The target, a bacterial EVE domain-containing protein, had the sequence: MIKVGIPETTGDRFAFPSQKTMYGGKRIAAGDTIFLFASENEGGAGLVARGVVTAAESVPRRPGIERQTPRVSLSVRRTTSATRPLGRRELRPFDAWDDGRPETELNFKLYRQATNKIICISATTAAFLAGCCEDG

The starting binder, a nanobody, had the sequence: QVQLQESGGGLVQPGGSLRLSCAASGLSDSFNVMSWYRQAPGKERELVATTFESGISSQYADSVKGRFTISRDNAKNTVSLQMNSLKPEDTAVYYCNLLTSYYGLGDDYWGQGTQVTVSS

Co-folded model of the target and the binder:
């Protein structure tokens, strides 16, 4: 899962240099399923696409700085497009700490910090997101 | 305008080696990913190897791991593919690919391809 500033949503390929990772996102690898969210702070409306990671590379730690969020550069191929709205507005009501709902996990991991990042999500939340891309 | 020029293809016997090169011109300072693809007759184009602009890590198709090495020279804007222990199933047209990033959107650029033939 990645949240980024993407002004155009019609392309089939994506490349993301040096993205912050959180919540296990540093383990992202080629072959992984990924969901793309376009940041509302940069003109997006949330969920854009489902894709596959075609390549991933850890960014080396900068010497002399002890506290560094792990970063990954990656490339992605779109496999399907989102068919239902799912962004900050739809997720904001799910503000519980942890109630087992996919929307609560997404709101917590994506929107409680206003930063672009790669995150790992539960299998339940991945299935929920796949349903938002397969409505056809 | 980005342009890619492949070289180094040819005919070799099984077990032989070839080194492919791809020179890129017209590159901006933006992030990019360079890859080699191949397409055998009657088959779909497949990814062979990928390297990022940093050159720190590389990724390979399972069918070529341990035999092929991708490398990159950013001073010359070239990517190379060292192909060792070649097999008849490696016979294909090999294509250089450059993926750039423009606000997350990728633009693909392709070379014209270079033929590799592995035959006794």

The site comprised target strand segments Arg13–Phe16, Thr54–Ser58 and Ser73–Arg77, with adjoining loops. Numbering is sequential along each chain and follows no antibody scheme. All structures and binding effects described here were computed, not measured.

In the starting model, the binder's CDR3 hydrogen-bonded to the backbone of target Arg13 and Ala15, while CDR2 covered target Ala55–Glu57. Each step modified the working design, the best sequence up to that point.

The first step, F52L/G106A, came out far behind the starting design in the prediction. Binder Phe52 had rested on target Ala55, Ala56, Glu57, Ser73 and Leu74, and binder Gly106 had shared a backbone hydrogen bond with target Arg13. The variant could not be placed reliably. Leucine may have covered the strands less well than a flat ring, or the alanine methyl may have crowded the backbone pairing.

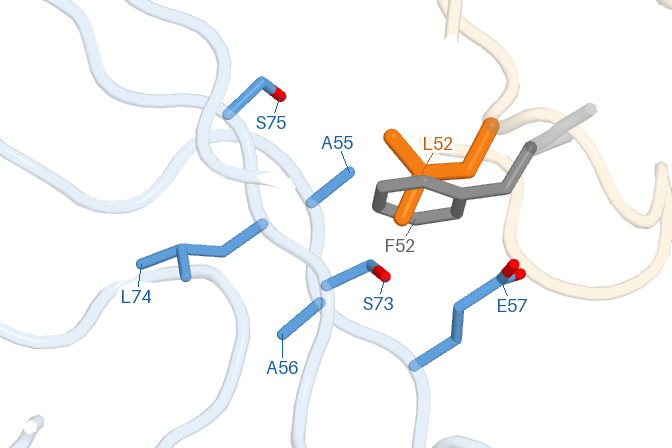
F52L is shown near target Ala55–Glu57 and Ser73–Ser75, with the old side chain gray, the new one orange and target residues blue. In every panel, a dashed line is a polar contact in that particular model; the text goes by what most predictions agree on, which may be fewer bonds.

S57R underperformed severely in silico. The hydroxyl of binder Ser57 had hydrogen-bonded to target Glu57. Although arginine offered a complementary charge, no dependable binding mode emerged, suggesting that its long side chain did not fit where serine had.

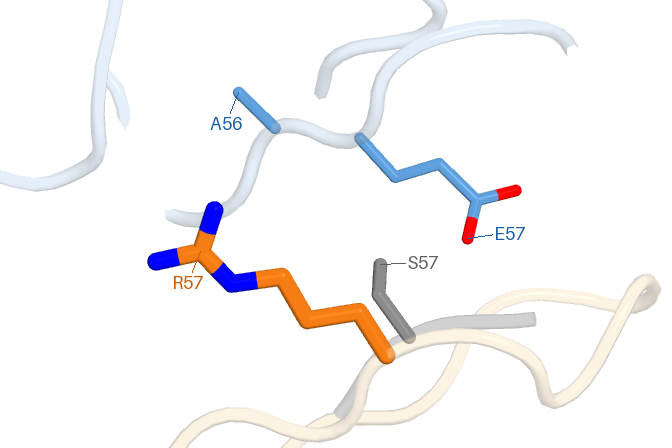
S57R is shown beside target Ala56 and Glu57.

F52K/L99D/L105K was predicted to destabilize the complex greatly. Along with the Phe52 ring, it removed binder Leu99, which had lain against target Arg13 and Ala15, and binder Leu105, which had contacted target Ile6, Glu8 and Phe14. Burying charges at packing positions was probably costly, but the resulting geometry was uncertain and no substitution could be singled out.

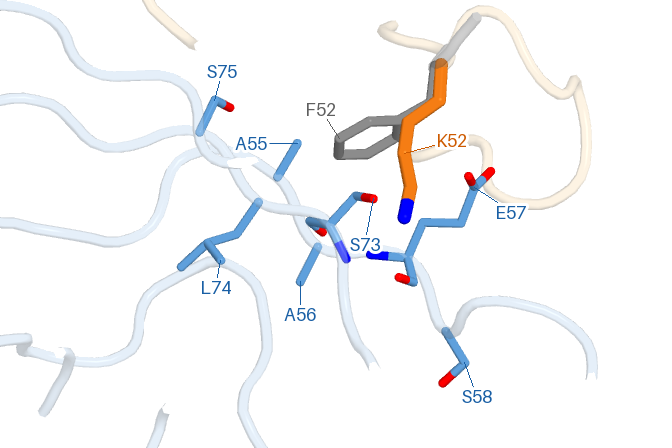
F52K is shown with target Ala55–Ser58 and Ser73–Ser75.

With G106I alone, the prediction fell far behind the working design and gave no trustworthy pose. Glycine allows close backbone approach and conformations that a β-branched residue disfavors. Either property may have supported the hydrogen bond between binder Gly106 and target Arg13.

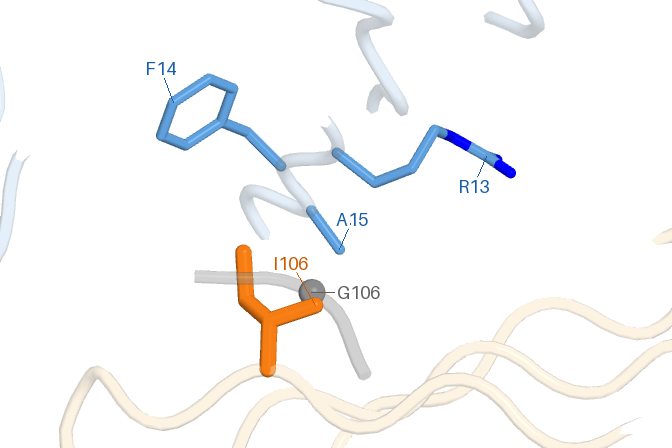
G106I is shown against target Arg13, Phe14 and Ala15.

S57H/Y103L/G104I underperformed by a wide margin in silico. Binder Ser57 had bonded to target Glu57, binder Tyr103 had only grazed target Gly5–Pro7, and binder Gly104 had paired with the backbone of target Ala15. The new arrangement was unresolved, though added bulk at position 57 or 104 could plausibly have disrupted these hydrogen bonds.

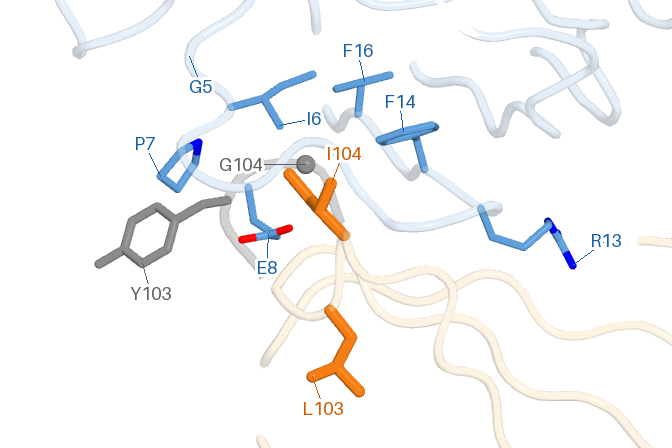
Y103L/G104I is shown near target Gly5–Glu8, Arg13, Phe14 and Phe16.

The next step, Q59W/Y103L, was predicted to be strongly destabilizing. Binder Gln59 had leaned on target Ala55 and hydrogen-bonded to the backbone of target Ala56, a role that a bulky indole may have been unable to fill. No reliable pose was obtained, and the loss of binder Tyr103 may also have contributed.

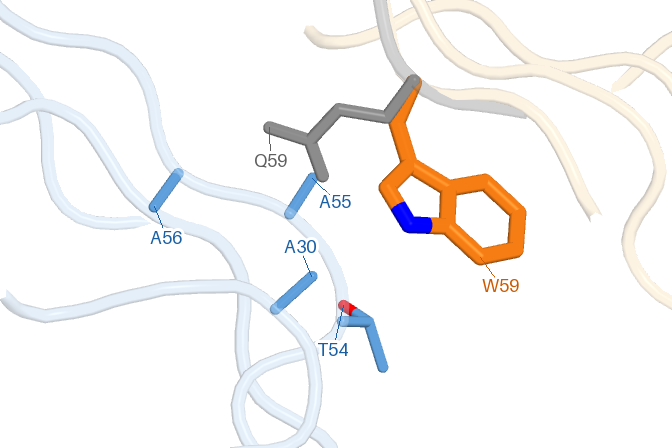
Q59W is shown with target Ala30 and Thr54–Ala56.

V33I outperformed the working design in silico and was carried forward. In CDR1, binder Val33 had made no persistent target contact, whereas isoleucine lightly touched target Ser75. Binder Thr50 meanwhile lost its packing against target Ala55. The extra carbon may have filled a small gap, but these modest changes did not fully explain the gain.

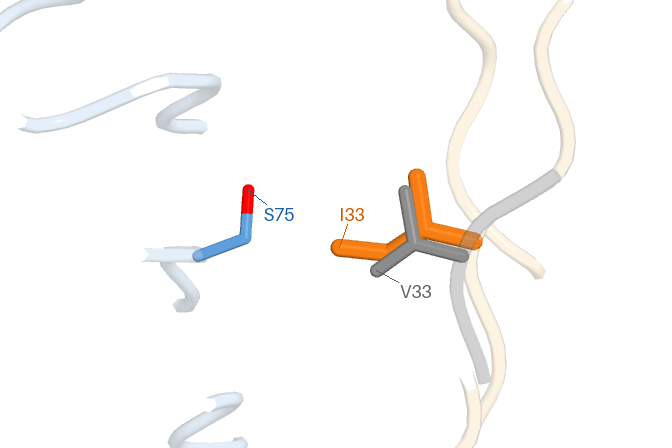
V33I is shown next to target Ser75.

F52Y/T100L came out far behind the new working design in the prediction, with no well-defined placement. Tyrosine kept the ring at binder position 52 but added a hydroxyl that may have lacked room against the target strands. Alternatively, leucine may have disturbed CDR3, where binder Thr100 had only brushed target Ala15.

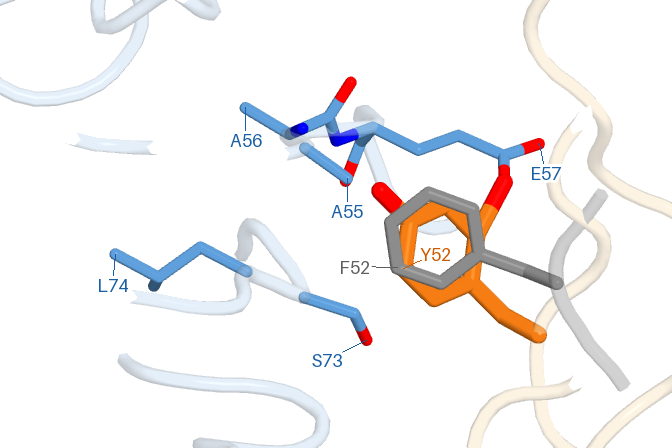
F52Y is shown with target Ala55–Glu57, Ser73 and Leu74.

A large destabilization was predicted for F31L/L99N/G104Q. Binder Phe31 had covered target Pro17 and Ser73, while binder Leu99 and Gly104 had met target Ala15 through side chain and backbone, respectively. The variant's contacts could not be assigned, but reduced nonpolar packing and the loss of a flexible glycine were both plausible causes.

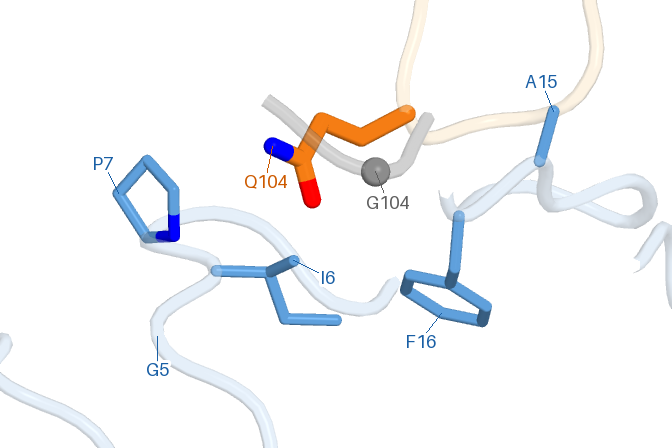
G104Q is shown near target Gly5–Pro7, Ala15 and Phe16.

G106F/D108N underperformed heavily in silico and yielded no credible pose. Binder Asp108 had formed a salt bridge with target Arg13, which neutral asparagine could not reproduce. Phenylalanine also put a ring where binder Gly106 had approached the same arginine's backbone, so both ways of holding that residue were probably compromised.

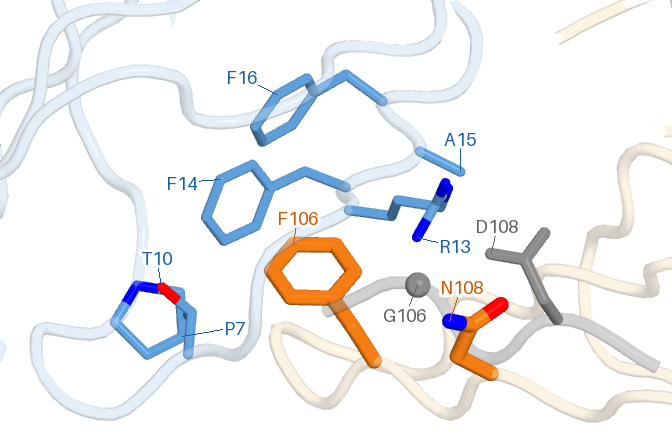
G106F/D108N is shown with target Pro7, Thr10 and Arg13–Phe16.

I56R/S57T/L105N was predicted to stabilize the complex, and all three substitutions joined V33I in the working design. Binder Arg56 retained isoleucine's packing against target Pro60 and added a salt bridge to target Glu57. Binder Thr57 preserved serine's backbone and side-chain hydrogen bonding to that glutamate and also packed against it. In CDR3, where Leu105 had rested on target Phe14, Asn105 contacted target Ile6 and hydrogen-bonded to the backbone of target Glu8. Binder Phe52 lost contact with target Leu74. Position 56 apparently accommodated arginine better than position 57 had, although the gain could not be assigned to any one substitution.

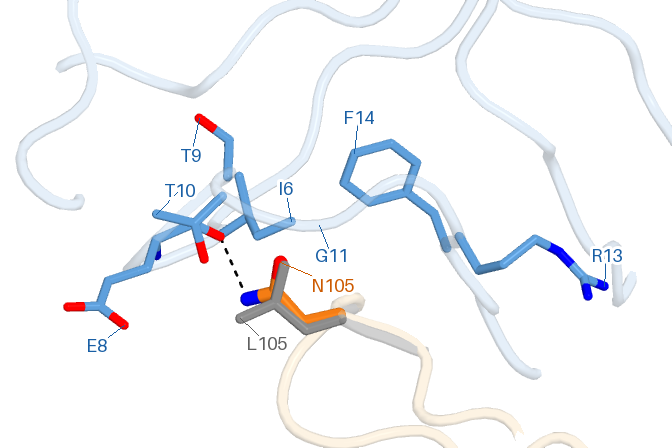
L105N is shown among target Ile6, Glu8–Gly11, Arg13 and Phe14.

E53Q/D107Y came out ahead in the prediction, and both substitutions were retained. Neither binder position touched the target consistently before or after, and binder Asn105 lost its packing against target Ile6, so the contacts did not explain the result. Removing the negative charges may have influenced loop conformation or longer-range electrostatics.

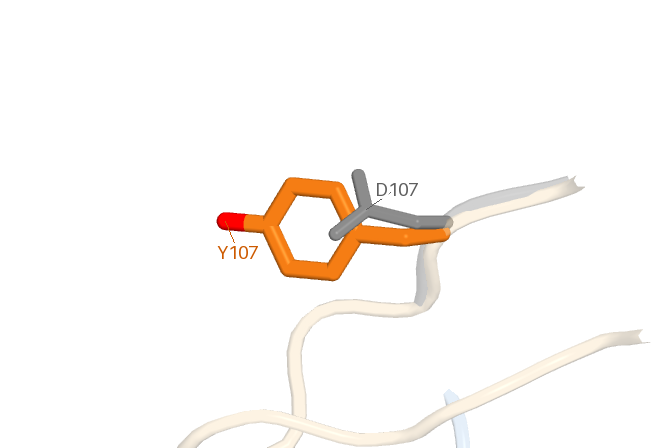
D107Y is shown with no target residue close enough to be drawn.

The charge reversal D108R greatly underperformed the updated working design in silico. Binder Asp108 had both packed against target Arg13 and paired with its charge. Arg108 did neither, merely skimming target Thr9 in a different binding pose. Replacing attraction to target Arg13 with repulsion was the likely cause.

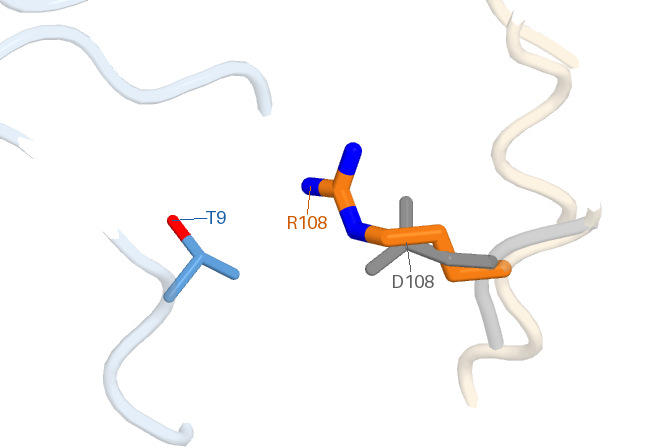
D108R is shown near target Thr9.

I33L/F52S/R56N finished far behind in the prediction, leaving the binder's position uncertain. Serine removed the ring that had spanned target Ala55–Glu57 and Ser73, and asparagine removed the charge paired with target Glu57. These losses probably mattered more than altering the light contact between binder Ile33 and target Ser75, though the effects were not separated.

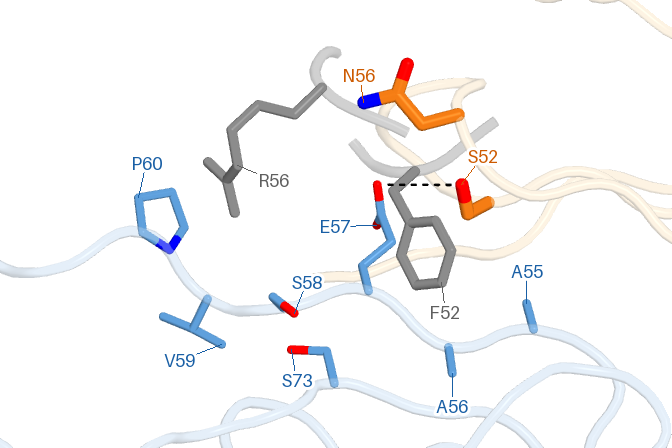
F52S/R56N is shown with target Ala55–Pro60 and Ser73.

For S54D/R56H/G104L, the prediction was a sharply destabilized complex. Binder Ser54 had hydrogen-bonded to target Glu57, whereas Asp54 brought a like charge near it, and binder His56 offered only a glancing contact in place of the salt bridge. Binder Leu104 and Ser101 both lost their hold on target Ala15. The pose shifted, and new packing by binder Ile33, Thr50 and Phe52 apparently failed to offset the disruption of CDR2 and CDR3.

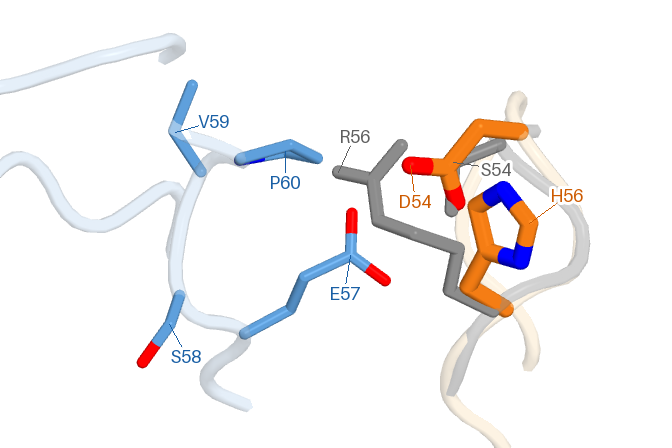
S54D/R56H is shown beside target Glu57–Pro60.

S54Q/L99V/G106S underperformed in silico, though less drastically. Binder Gln54 lost the hydrogen bond to target Glu57, and the salt bridge from binder Arg56 also disappeared. Binder Val99 still packed against target Arg13 and Ala15 and additionally reached target Phe14. Binder Ser106 exchanged the backbone bond to target Arg13 for bonds to the backbones of target Glu8, Thr10 and Ala15. Binder Tyr37 gained a hydrogen bond to target Arg13, but binder Gln59 and Ser101 lost theirs to target Thr54 and Ala15, respectively. The new contacts seemed not to repay those displaced.

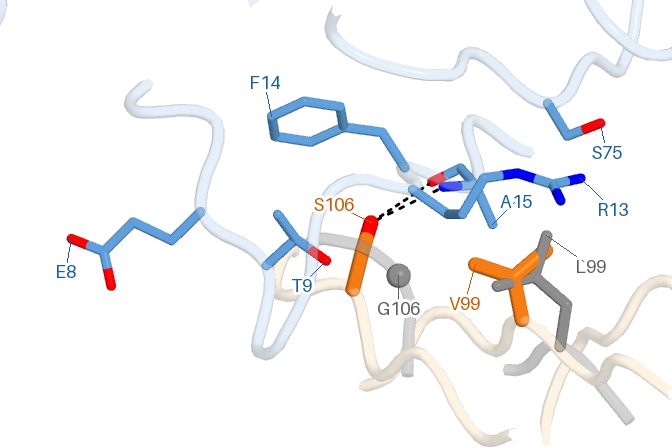
L99V/G106S is shown with target Glu8, Thr9, Arg13–Ala15 and Ser75.

The best design overall carried V33I/E53Q/I56R/S57T/L105N/D107Y and came out far ahead of the starting nanobody in the prediction, with a confidently modelled interface. Its sequence was: QVQLQESGGGLVQPGGSLRLSCAASGLSDSFNIMSWYRQAPGKERELVATTFQSGRTSQYADSVKGRFTISRDNAKNTVSLQMNSLKPEDTAVYYCNLLTSYYGNGYDYWGQGTQVTVSS

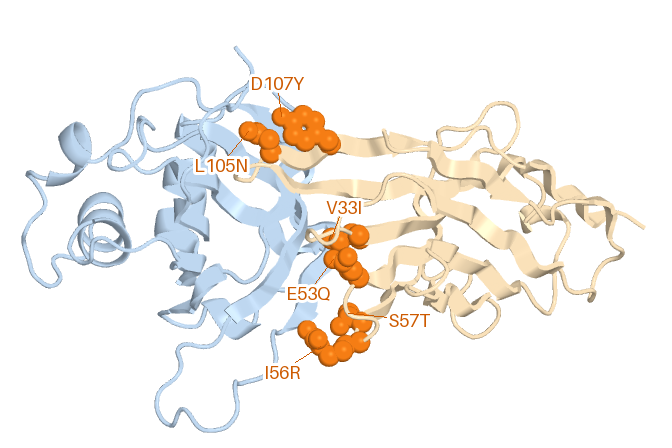
The final complex is shown with the target pale blue, the binder pale orange and side chains differing from the start as orange spheres.

Taken together, the predictions favored a binder that surrounded target Glu57 with small hydroxyl side chains at positions 54 and 57 and arginine at 56. Binder Phe31, Phe52 and Leu99 supplied nonpolar packing, while binder Gln59, Ser101 and Asn105 offered polar groups to the target backbone. Along target Arg13–Ala15, the preferred CDR3 kept glycines at 104 and 106 for backbone pairing and an acidic side chain at 108 for the salt bridge. Binder Ile33 and the Gln53/Tyr107 pair were also favored, for less evident reasons. The clearest features to avoid, each tested alone, were arginine at binder position 57 or 108 and isoleucine at 106. Combined substitutions also argued, less directly, against replacing binder Phe52, Leu99 or Gly104, or placing a negative charge beside target Glu57.